Target: PD(D/E)XK endonuclease domain-containing protein from Acidilobus sp. 7A

Target sequence: MEMTAARLATEYLVKMGYSVVMKYRRGPGPYDMVVSKDCERYTVEVKGRRVPKGRWDERLCMSISFTENEVQYLDSRRYRHIICIVYIGDEGQREVNCVTPDEFEKRWKRVHDVNAEREGRHVFRSRGCGREAVNLDE

Starting binder sequence: QMEIEFEINGFKLEAVLDENGVKVKESNVNRENPDEQEKYGDKTLRELKEDLLEEAKKEGDKELERKLREFFKEIFEIFKEIIEDLKKEQQ

Backbone model:
């Protein structure tokens, strides 16, 4: 699952004009890879979520968690960073959302999760959760 | 221990980072064929850089020398950031 999400994020970023400069092959790193575009380097964190059969329309309600080390990269004053949220549906659906930290904070909100907090994890949910009922003519 | 792969301007290098520093595992920078890689067992990143730059100077290959300096500059900058982040975790 993680390898599939990383591959999809890589394909998307390459299509958008990035090149992969570095990736971890073994061991826990503070992010998944480094890419470059226009002589600027970006660290990249990939978050993949498996979407069960029949649940594709609920994907935005799935939480995304960051460790304490990962969440520090949301500070755009300190890091040039990209977060790729990848949904992988059991029925073959795929969606890649690669965003800056500022864009992430606009589209995702921190949620309170007692169990995650006990484990030192930070949990986020898309602000779009529950908004799929918007009709095209409204 | 971390194993890290770099690819910049056609040069490839795989390195290992542990508590003793950074060592080069494999690289194609010493090969005519970019699909062939040479294994390194005990050479540091700095030692490899210096050896390759010396050879490029002897051959008068200014373009290769420039490319090698850029390649290693980016790798060193990335490792510096990684090491700084690891130090903050240990606090």
């Amino acid at each position: 699952m993680e390898m599939t999400a990383a591959r999809l994020a890589t394909e998307y970023l390459v299509k958008m004009g990035y090149s992969v400069v570095m990736k971890y092959r073994r061991g826990p790193g503070p992010y998944d890879m480094v890419v470059s575009k226009d002589c600027e380097r970006y660290t990249v964190e990939v978050k993949g979520r498996r979407v069960p059969k029949g649940r594709w329309d609920e994907r935005l309600c799935m939480s995304i968690s960051f460790t304490e080390n990962e969440v520090q990269y949301l500070d755009s004053r300190r890091y040039r960073h990209i977060i790729c949220i990848v949904y992988i549906g059991d029925e073959g659906q795929r969606e890649v959302n690669c965003v800056t930290p500022d864009e992430f904070e606009k589209r995702w909100k921190r949620v309170h999760d007692v169990n995650a907090e006990r484990e030192g994890r930070h949990v986020f949910r898309s602000r779009g959760c529950g908004r799929e009922a918007v009709n095209l003519d409204e | 221990q971390m194993e890290i792969e770099f690819e910049i301007n056609g040069f490839k290098l795989e390195a290992v980072l542990d508590e003793n520093g950074v060592k080069v595992k494999e690289s194609n920078v010493n090969r005519e064929n970019p699909d062939e890689q040479e294994k390194y067992g005990d050479k540091t990143l700095r030692e490899l850089k210096e050896d390759l730059l010396e050879e490029a100077k002897k051959e008068g290959d200014k373009e290769l020398e420039r490319k090698l300096r850029e390649f290693f500059k980016e790798i060193f900058e990335i490792f510096k950031e990684i090491i700084e982040d690891l130090k903050k975790e240990q606090q």

All structures and binding effects described here are inferred by computation, not observed in experiments.

## Candidate 1

What does Q1I+F6Y do to the starting binder, our first parent?

Result: Predicted binding is much weaker, and no reliable complex emerges. In the parent, Q1 only grazes the target, while F6, on the first strand, rests against target M22. Tyrosine's hydroxyl may suit that nonpolar contact poorly, but the two mutations cannot be separated.

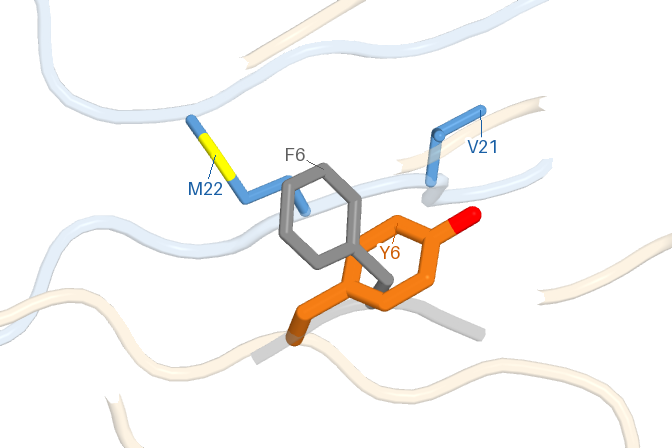
F6Y near target V21 and M22, with the old side chain gray, the new one orange and target residues blue. Only one of the repeated predictions is pictured each time, with dashes for its possible hydrogen bonds; the description keeps to bonds found in a majority of the models.

## Candidate 2

How does M2A+F6Y+E7V+I8L, all on the first strand, compare?

Result: Again predicted binding is far weaker, with no dependable placement. Parent M2 makes only glancing contact, but E7 forms a backbone hydrogen bond with target V21, and I8 leans on the same residue. F6Y recurs, making it a suspect without proving it responsible.

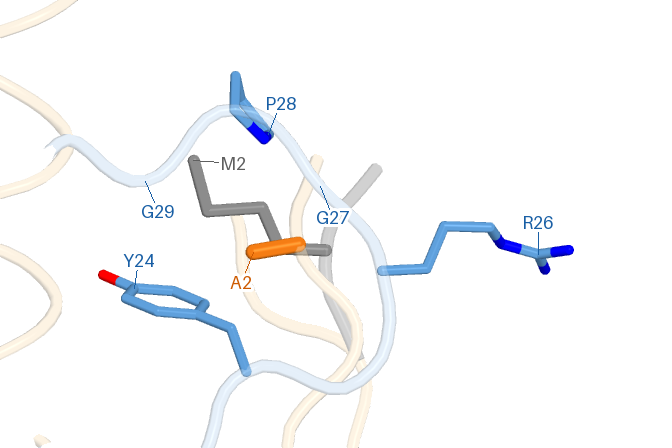
M2A beside target Y24 and R26 through G29.

## Candidate 3

What follows from E14V, on the second strand?

Result: Predicted binding is stronger, and this becomes the parent. E14 hardly reached target R25, whereas valine packs against it, probably using arginine's hydrocarbon stem. Binder E3 also settles against R25 and binder E26 gains a salt bridge to it, although binder K25 now brings a like charge nearby.

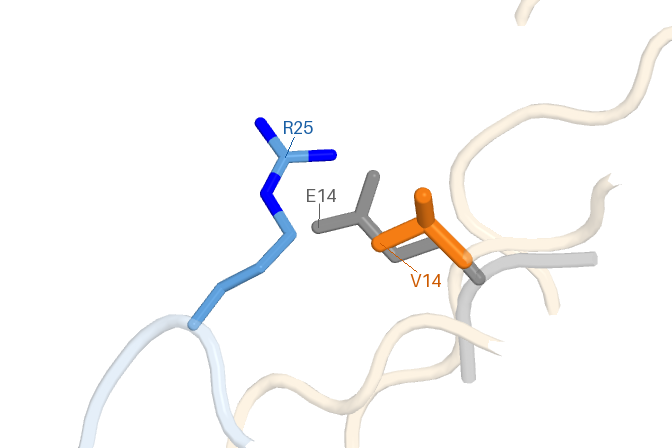
E14V next to target R25.

## Candidate 4

What is the effect of M2W+I4W+V14S+K88E?

Result: Predicted binding is essentially unchanged, so the parent stays. W2 lies against target Y24, G27 and P28, and W4 keeps isoleucine's contacts with target M22 and Y24. On the second helix, E88 turns a like-charge encounter with target R78 into a salt bridge. However, S14 and binder E26 lose their hold on target R25, so gains and losses may cancel.

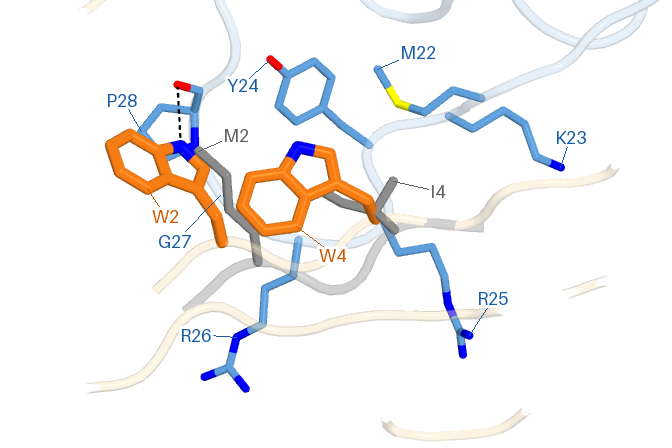
M2W and I4W along target M22 through P28.

## Candidate 5

How does the second helix respond to E74Y?

Result: The candidate has weaker predicted binding. Glutamate and tyrosine alike only brush target R41, so direct contacts explain little. Elsewhere, binder D85 loses its packing on target P30, which may reflect a shift of the helix.

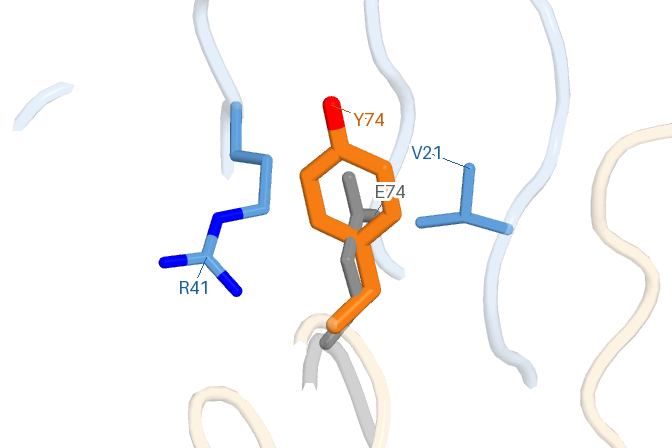
E74Y near target V21 and R41.

## Candidate 6

What happens with V14E+I78V?

Result: Predicted binding is much weaker, and the binder cannot be placed reliably. V14E removes the valine that met target R25, but merely restores the starting residue, which allowed a modelled complex. That points to I78V: isoleucine on the second helix reaches target M22 and R41, and the shorter valine may leave a gap.

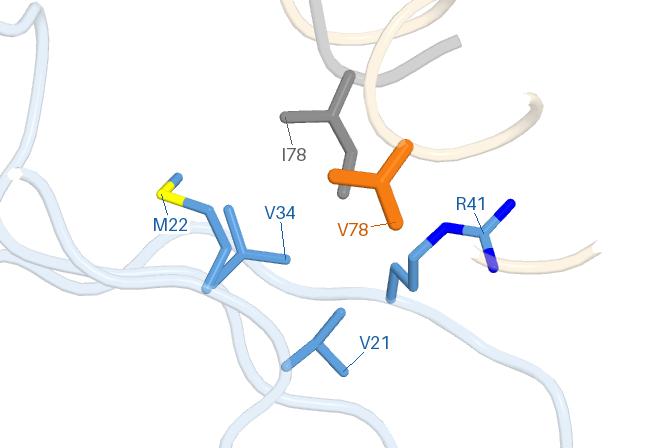
I78V among target V21, M22, V34 and R41.

## Candidate 7

What does F6E do on its own?

Result: It makes predicted binding far weaker, leaving no credible complex. The ring that lay against target M22 gives way to a charged group. The likely cost is lost nonpolar packing, at the interface or within the binder.

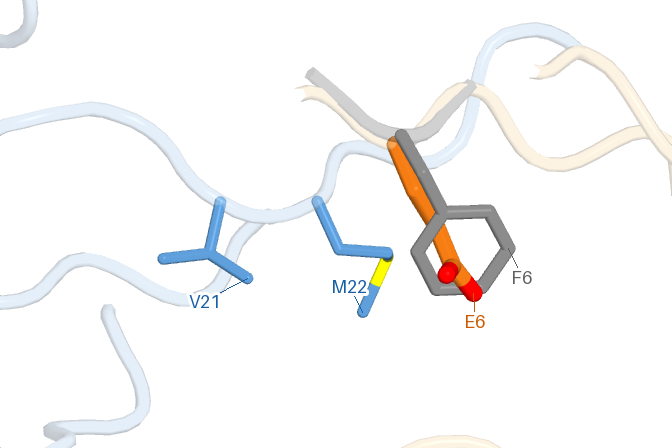
F6E beside target V21 and M22.

## Candidate 8

How does the first strand take M2A+E3K?

Result: Weaker binding is predicted. A2 packs on target Y24, and K3 keeps the backbone hydrogen bonds to target R25 and R26. But E3's salt bridge with R25 becomes a meeting of positive charges, and binder V14 and E26 lose contact with that arginine. Repulsion is a plausible cause, though E3K is not tested alone.

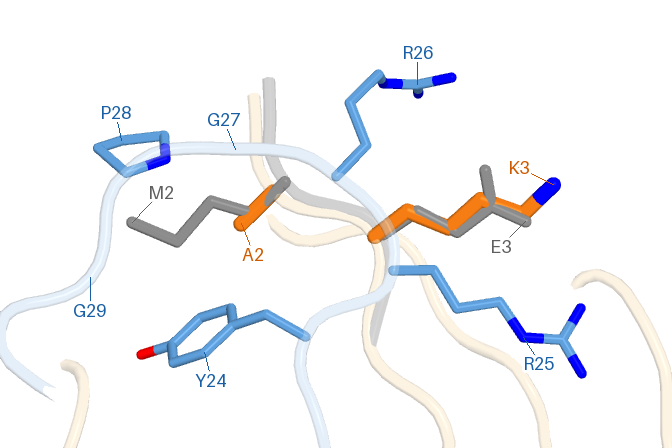
E3K and M2A along target Y24 through G29.

## Candidate 9

What comes of E5Q+E89N?

Result: Predicted binding stays about level, and the parent is retained. Q5 preserves glutamate's backbone bond to target K23 and its packing on K23 and R25. N89, at the end of the second helix, still touches target N69 but drops the hydrogen bond. Neither negative charge seems essential in this parent.

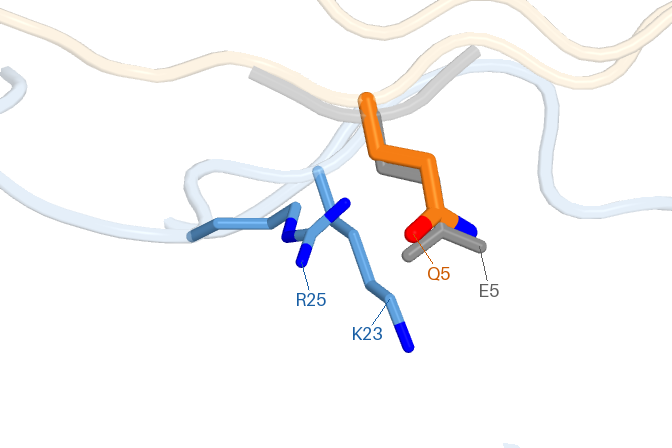
E5Q beside target K23 and R25.

## Candidate 10

Where does E3Y+E5F+E74Q+E89A leave the design?

Result: Its predicted binding is weaker. Y3 and F5 keep their backbone bonds, but they and binder V14 stop packing on target R25, and E3's salt bridge disappears. Q74 remains marginal at target R41, while A89 gives up the hydrogen bond to target N69. Removing so much negative charge may suit this arginine-rich surface poorly.

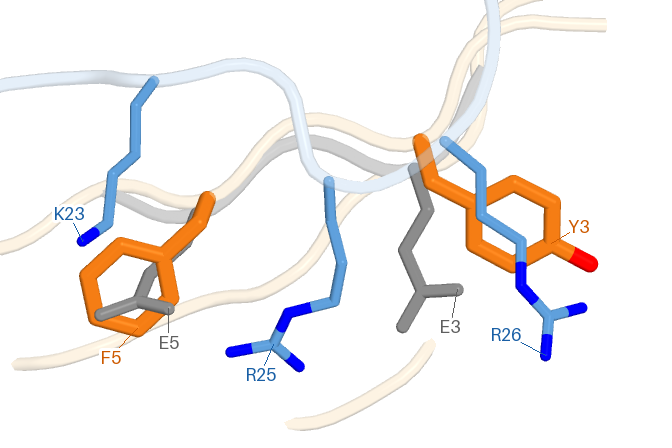
E3Y and E5F opposite target K23, R25 and R26.

## Candidate 11

What does F76R+I82L, in the second helix, bring?

Result: Predicted binding is much stronger, giving a new parent. I82 only skimmed the target, whereas L82 nestles against target Y24 and P30, and binder E89 also reaches P30. Leucine's different branching may fit these rings better. Position 76 has no lasting target contact before or after, but could contribute indirectly.

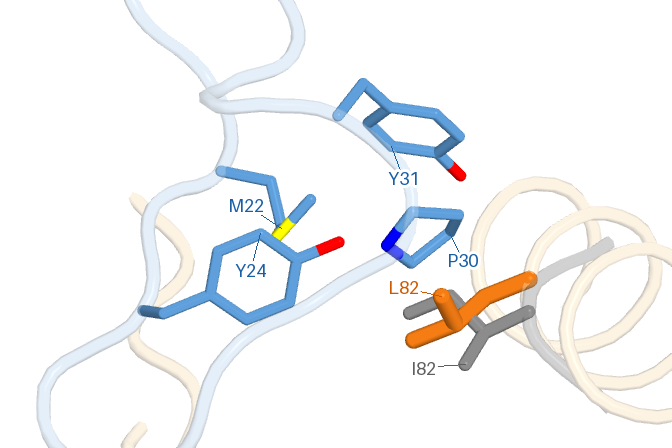
I82L among target M22, Y24, P30 and Y31.

## Candidate 12

How does E7M+S27A+E50K+E74L fare?

Result: Predicted binding barely moves, and nothing is carried forward. M7 keeps the backbone bond to target V21 and adds packing on target V20 and K23. L74 loses the salt bridge that E74 makes with target R41 in this parent, perhaps offsetting that addition. Binder positions 27 and 50 make no sustained contact.

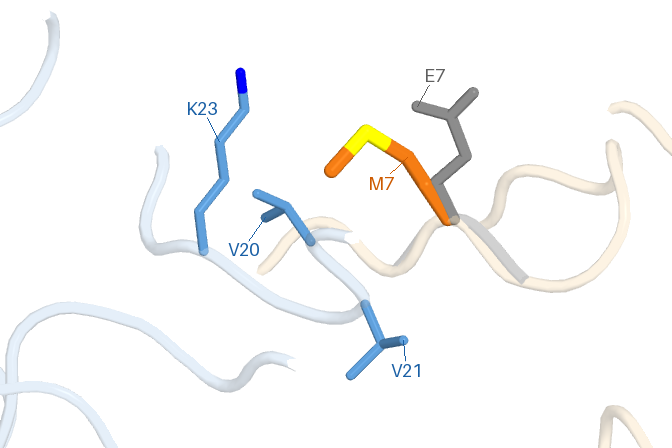
E7M near target V20, V21 and K23.

## Candidate 13

And what about E7M+E89M?

Result: Once more, predicted binding is about the same, so the parent stands. M7 lies against target V20, M22 and K23, while M89 keeps target P30 but leaves N69. Extra packing at position 7 has brought no net benefit in either combination.

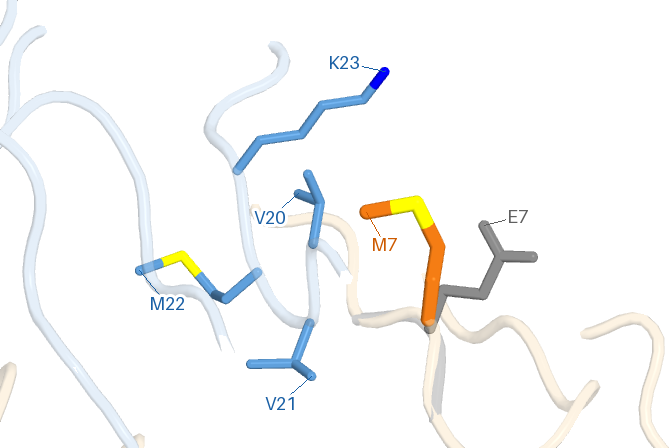
E7M along target V20 through K23.

## Candidate 14

What difference does V16E make on the second strand?

Result: There is no appreciable change in predicted binding, and it is not kept. Valine had no regular target contact, while glutamate forms a salt bridge with target R26. The attraction may only repay the cost of displacing water from the charged groups.

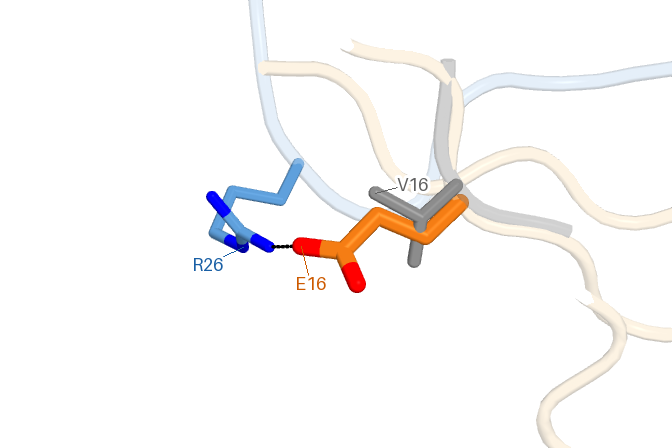
V16E next to target R26.

## Candidate 15

What results from E3M+L86H?

Result: A large loss in predicted binding follows. M3 keeps the backbone bonds and packing at target R25 and R26 but cannot form a salt bridge, although binder E5 picks one up with R25. H86 loses leucine's light touch on target P30. Binder I78 also leaves target M22 and E74 releases target R41, suggesting that the helix is unsettled.

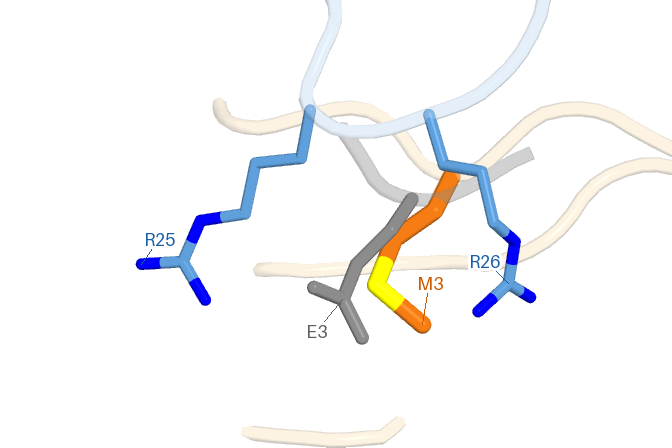
E3M opposite target R25 and R26.

## Candidate 16

How does F6M+E7I+E74K+L82R perform?

Result: Predicted binding is far weaker, with no trustworthy arrangement. The mutations remove the ring at target M22, alter the residue paired with target V21, reverse the charge facing target R41 and put a charge where leucine met target Y24 and P30. Any of these could contribute.

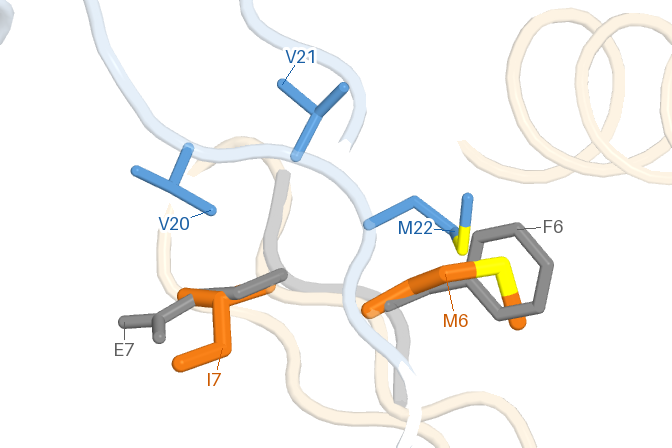
E7I and F6M, laid onto the parent's pose, near target V20, V21 and M22.

## Candidate 17

What is the outcome of E3P+L82V?

Result: Much weaker binding is predicted, and no convincing complex forms. Proline lacks a backbone amide hydrogen, so it probably disrupts E3's pairing with target R25 and R26. Valine may also be too short to replace leucine against target Y24 and P30.

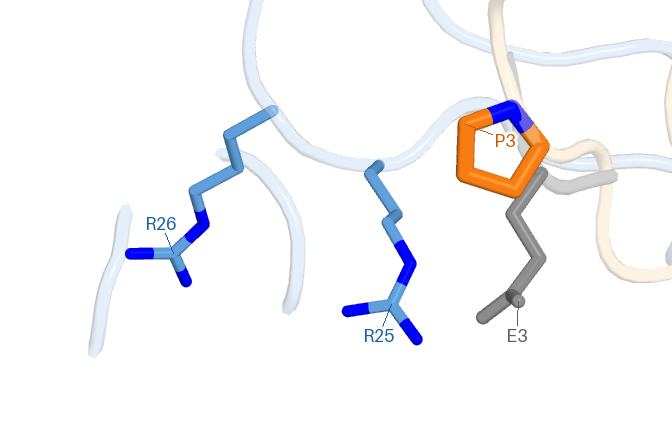
E3P beside target R25 and R26.

## Candidate 18

What does I4V+E7F do to the first strand?

Result: Predicted binding comes out weaker. V4 still meets target M22 and Y24, while F7 keeps the backbone bond to target V21 and adds contact with K23. These contacts do not explain the decline, though the smaller valine might pack less snugly.

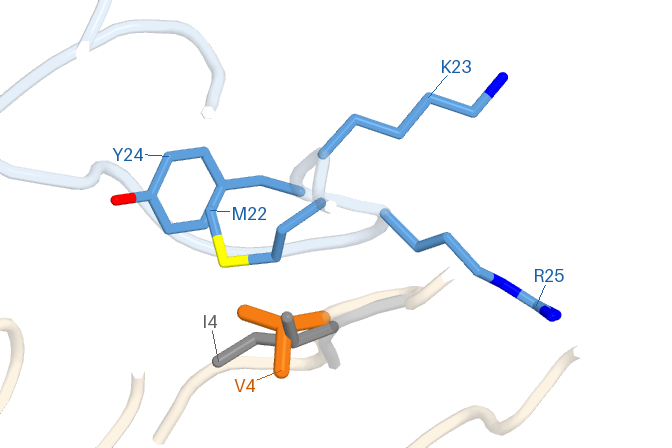
I4V along target M22 through R25.

## Candidate 19

How does Q1G+K12M+S27A+F79L compare with the parent?

Result: Predicted binding is stronger, and all four mutations are kept. G1 and M12 only graze target R26 and R25, respectively, while A27 and L79 make no lasting contact. Elsewhere, binder E5 gains a salt bridge to R25, L82 packs on target Y31, and binder K25 no longer crowds R25. The benefit may be indirect, and no single mutation can claim it.

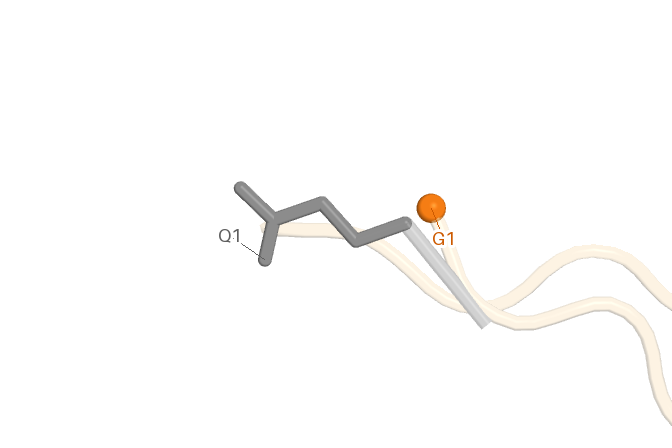
Q1G, with no target residue close enough to be drawn.

## What the predictions favor

Candidate 19 is the best design overall, with much stronger predicted binding than the start and a confidently modelled interface. It carries Q1G+K12M+E14V+S27A+F76R+F79L+I82L.

Final binder sequence: GMEIEFEINGFMLVAVLDENGVKVKEANVNRENPDEQEKYGDKTLRELKEDLLEEAKKEGDKELERKLREFFKEIREILKELIEDLKKEQQ

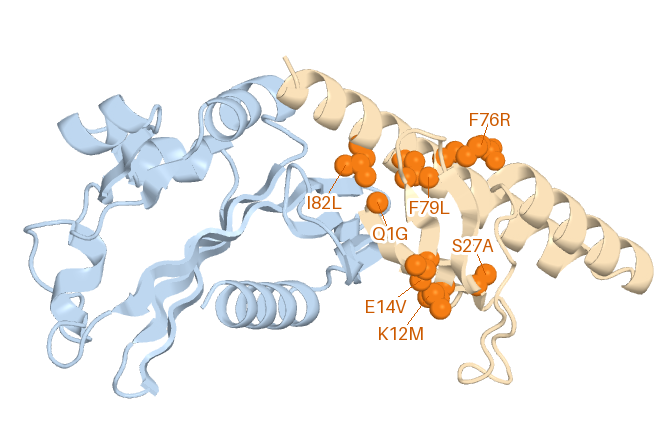
The final complex, with the target pale blue, the binder pale orange and side chains that differ from the start as orange spheres.

The predictions favor a binder strand whose positions 3, 5 and 7 pair through their backbones with target V21, K23, R25 and R26. Nonpolar side chains support it: I4 against target M22 and Y24, F6 and I78 against M22, and I8 against V21. Farther along the second helix, leucines at 82 and 86 meet target P30, with L82 also reaching Y31.

Around this packing, the modelled target takes acidic partners. Binder E5 and E26 pair with target R25, binder E74 and E77 with target R41, and binder E81 and D85 with target R77. Valine at binder position 14 suits R25 better than glutamate. Glutamate remains the favored choice at position 3, since every candidate replacing it has weaker predicted binding, though always alongside other mutations.

The predictions argue against replacing F6, shortening I78, placing tyrosine at 74 or putting proline in the pairing strand. Positions 7 and 89 appear more flexible, but added packing at 7 or a salt bridge from 16 does not by itself promise stronger predicted binding.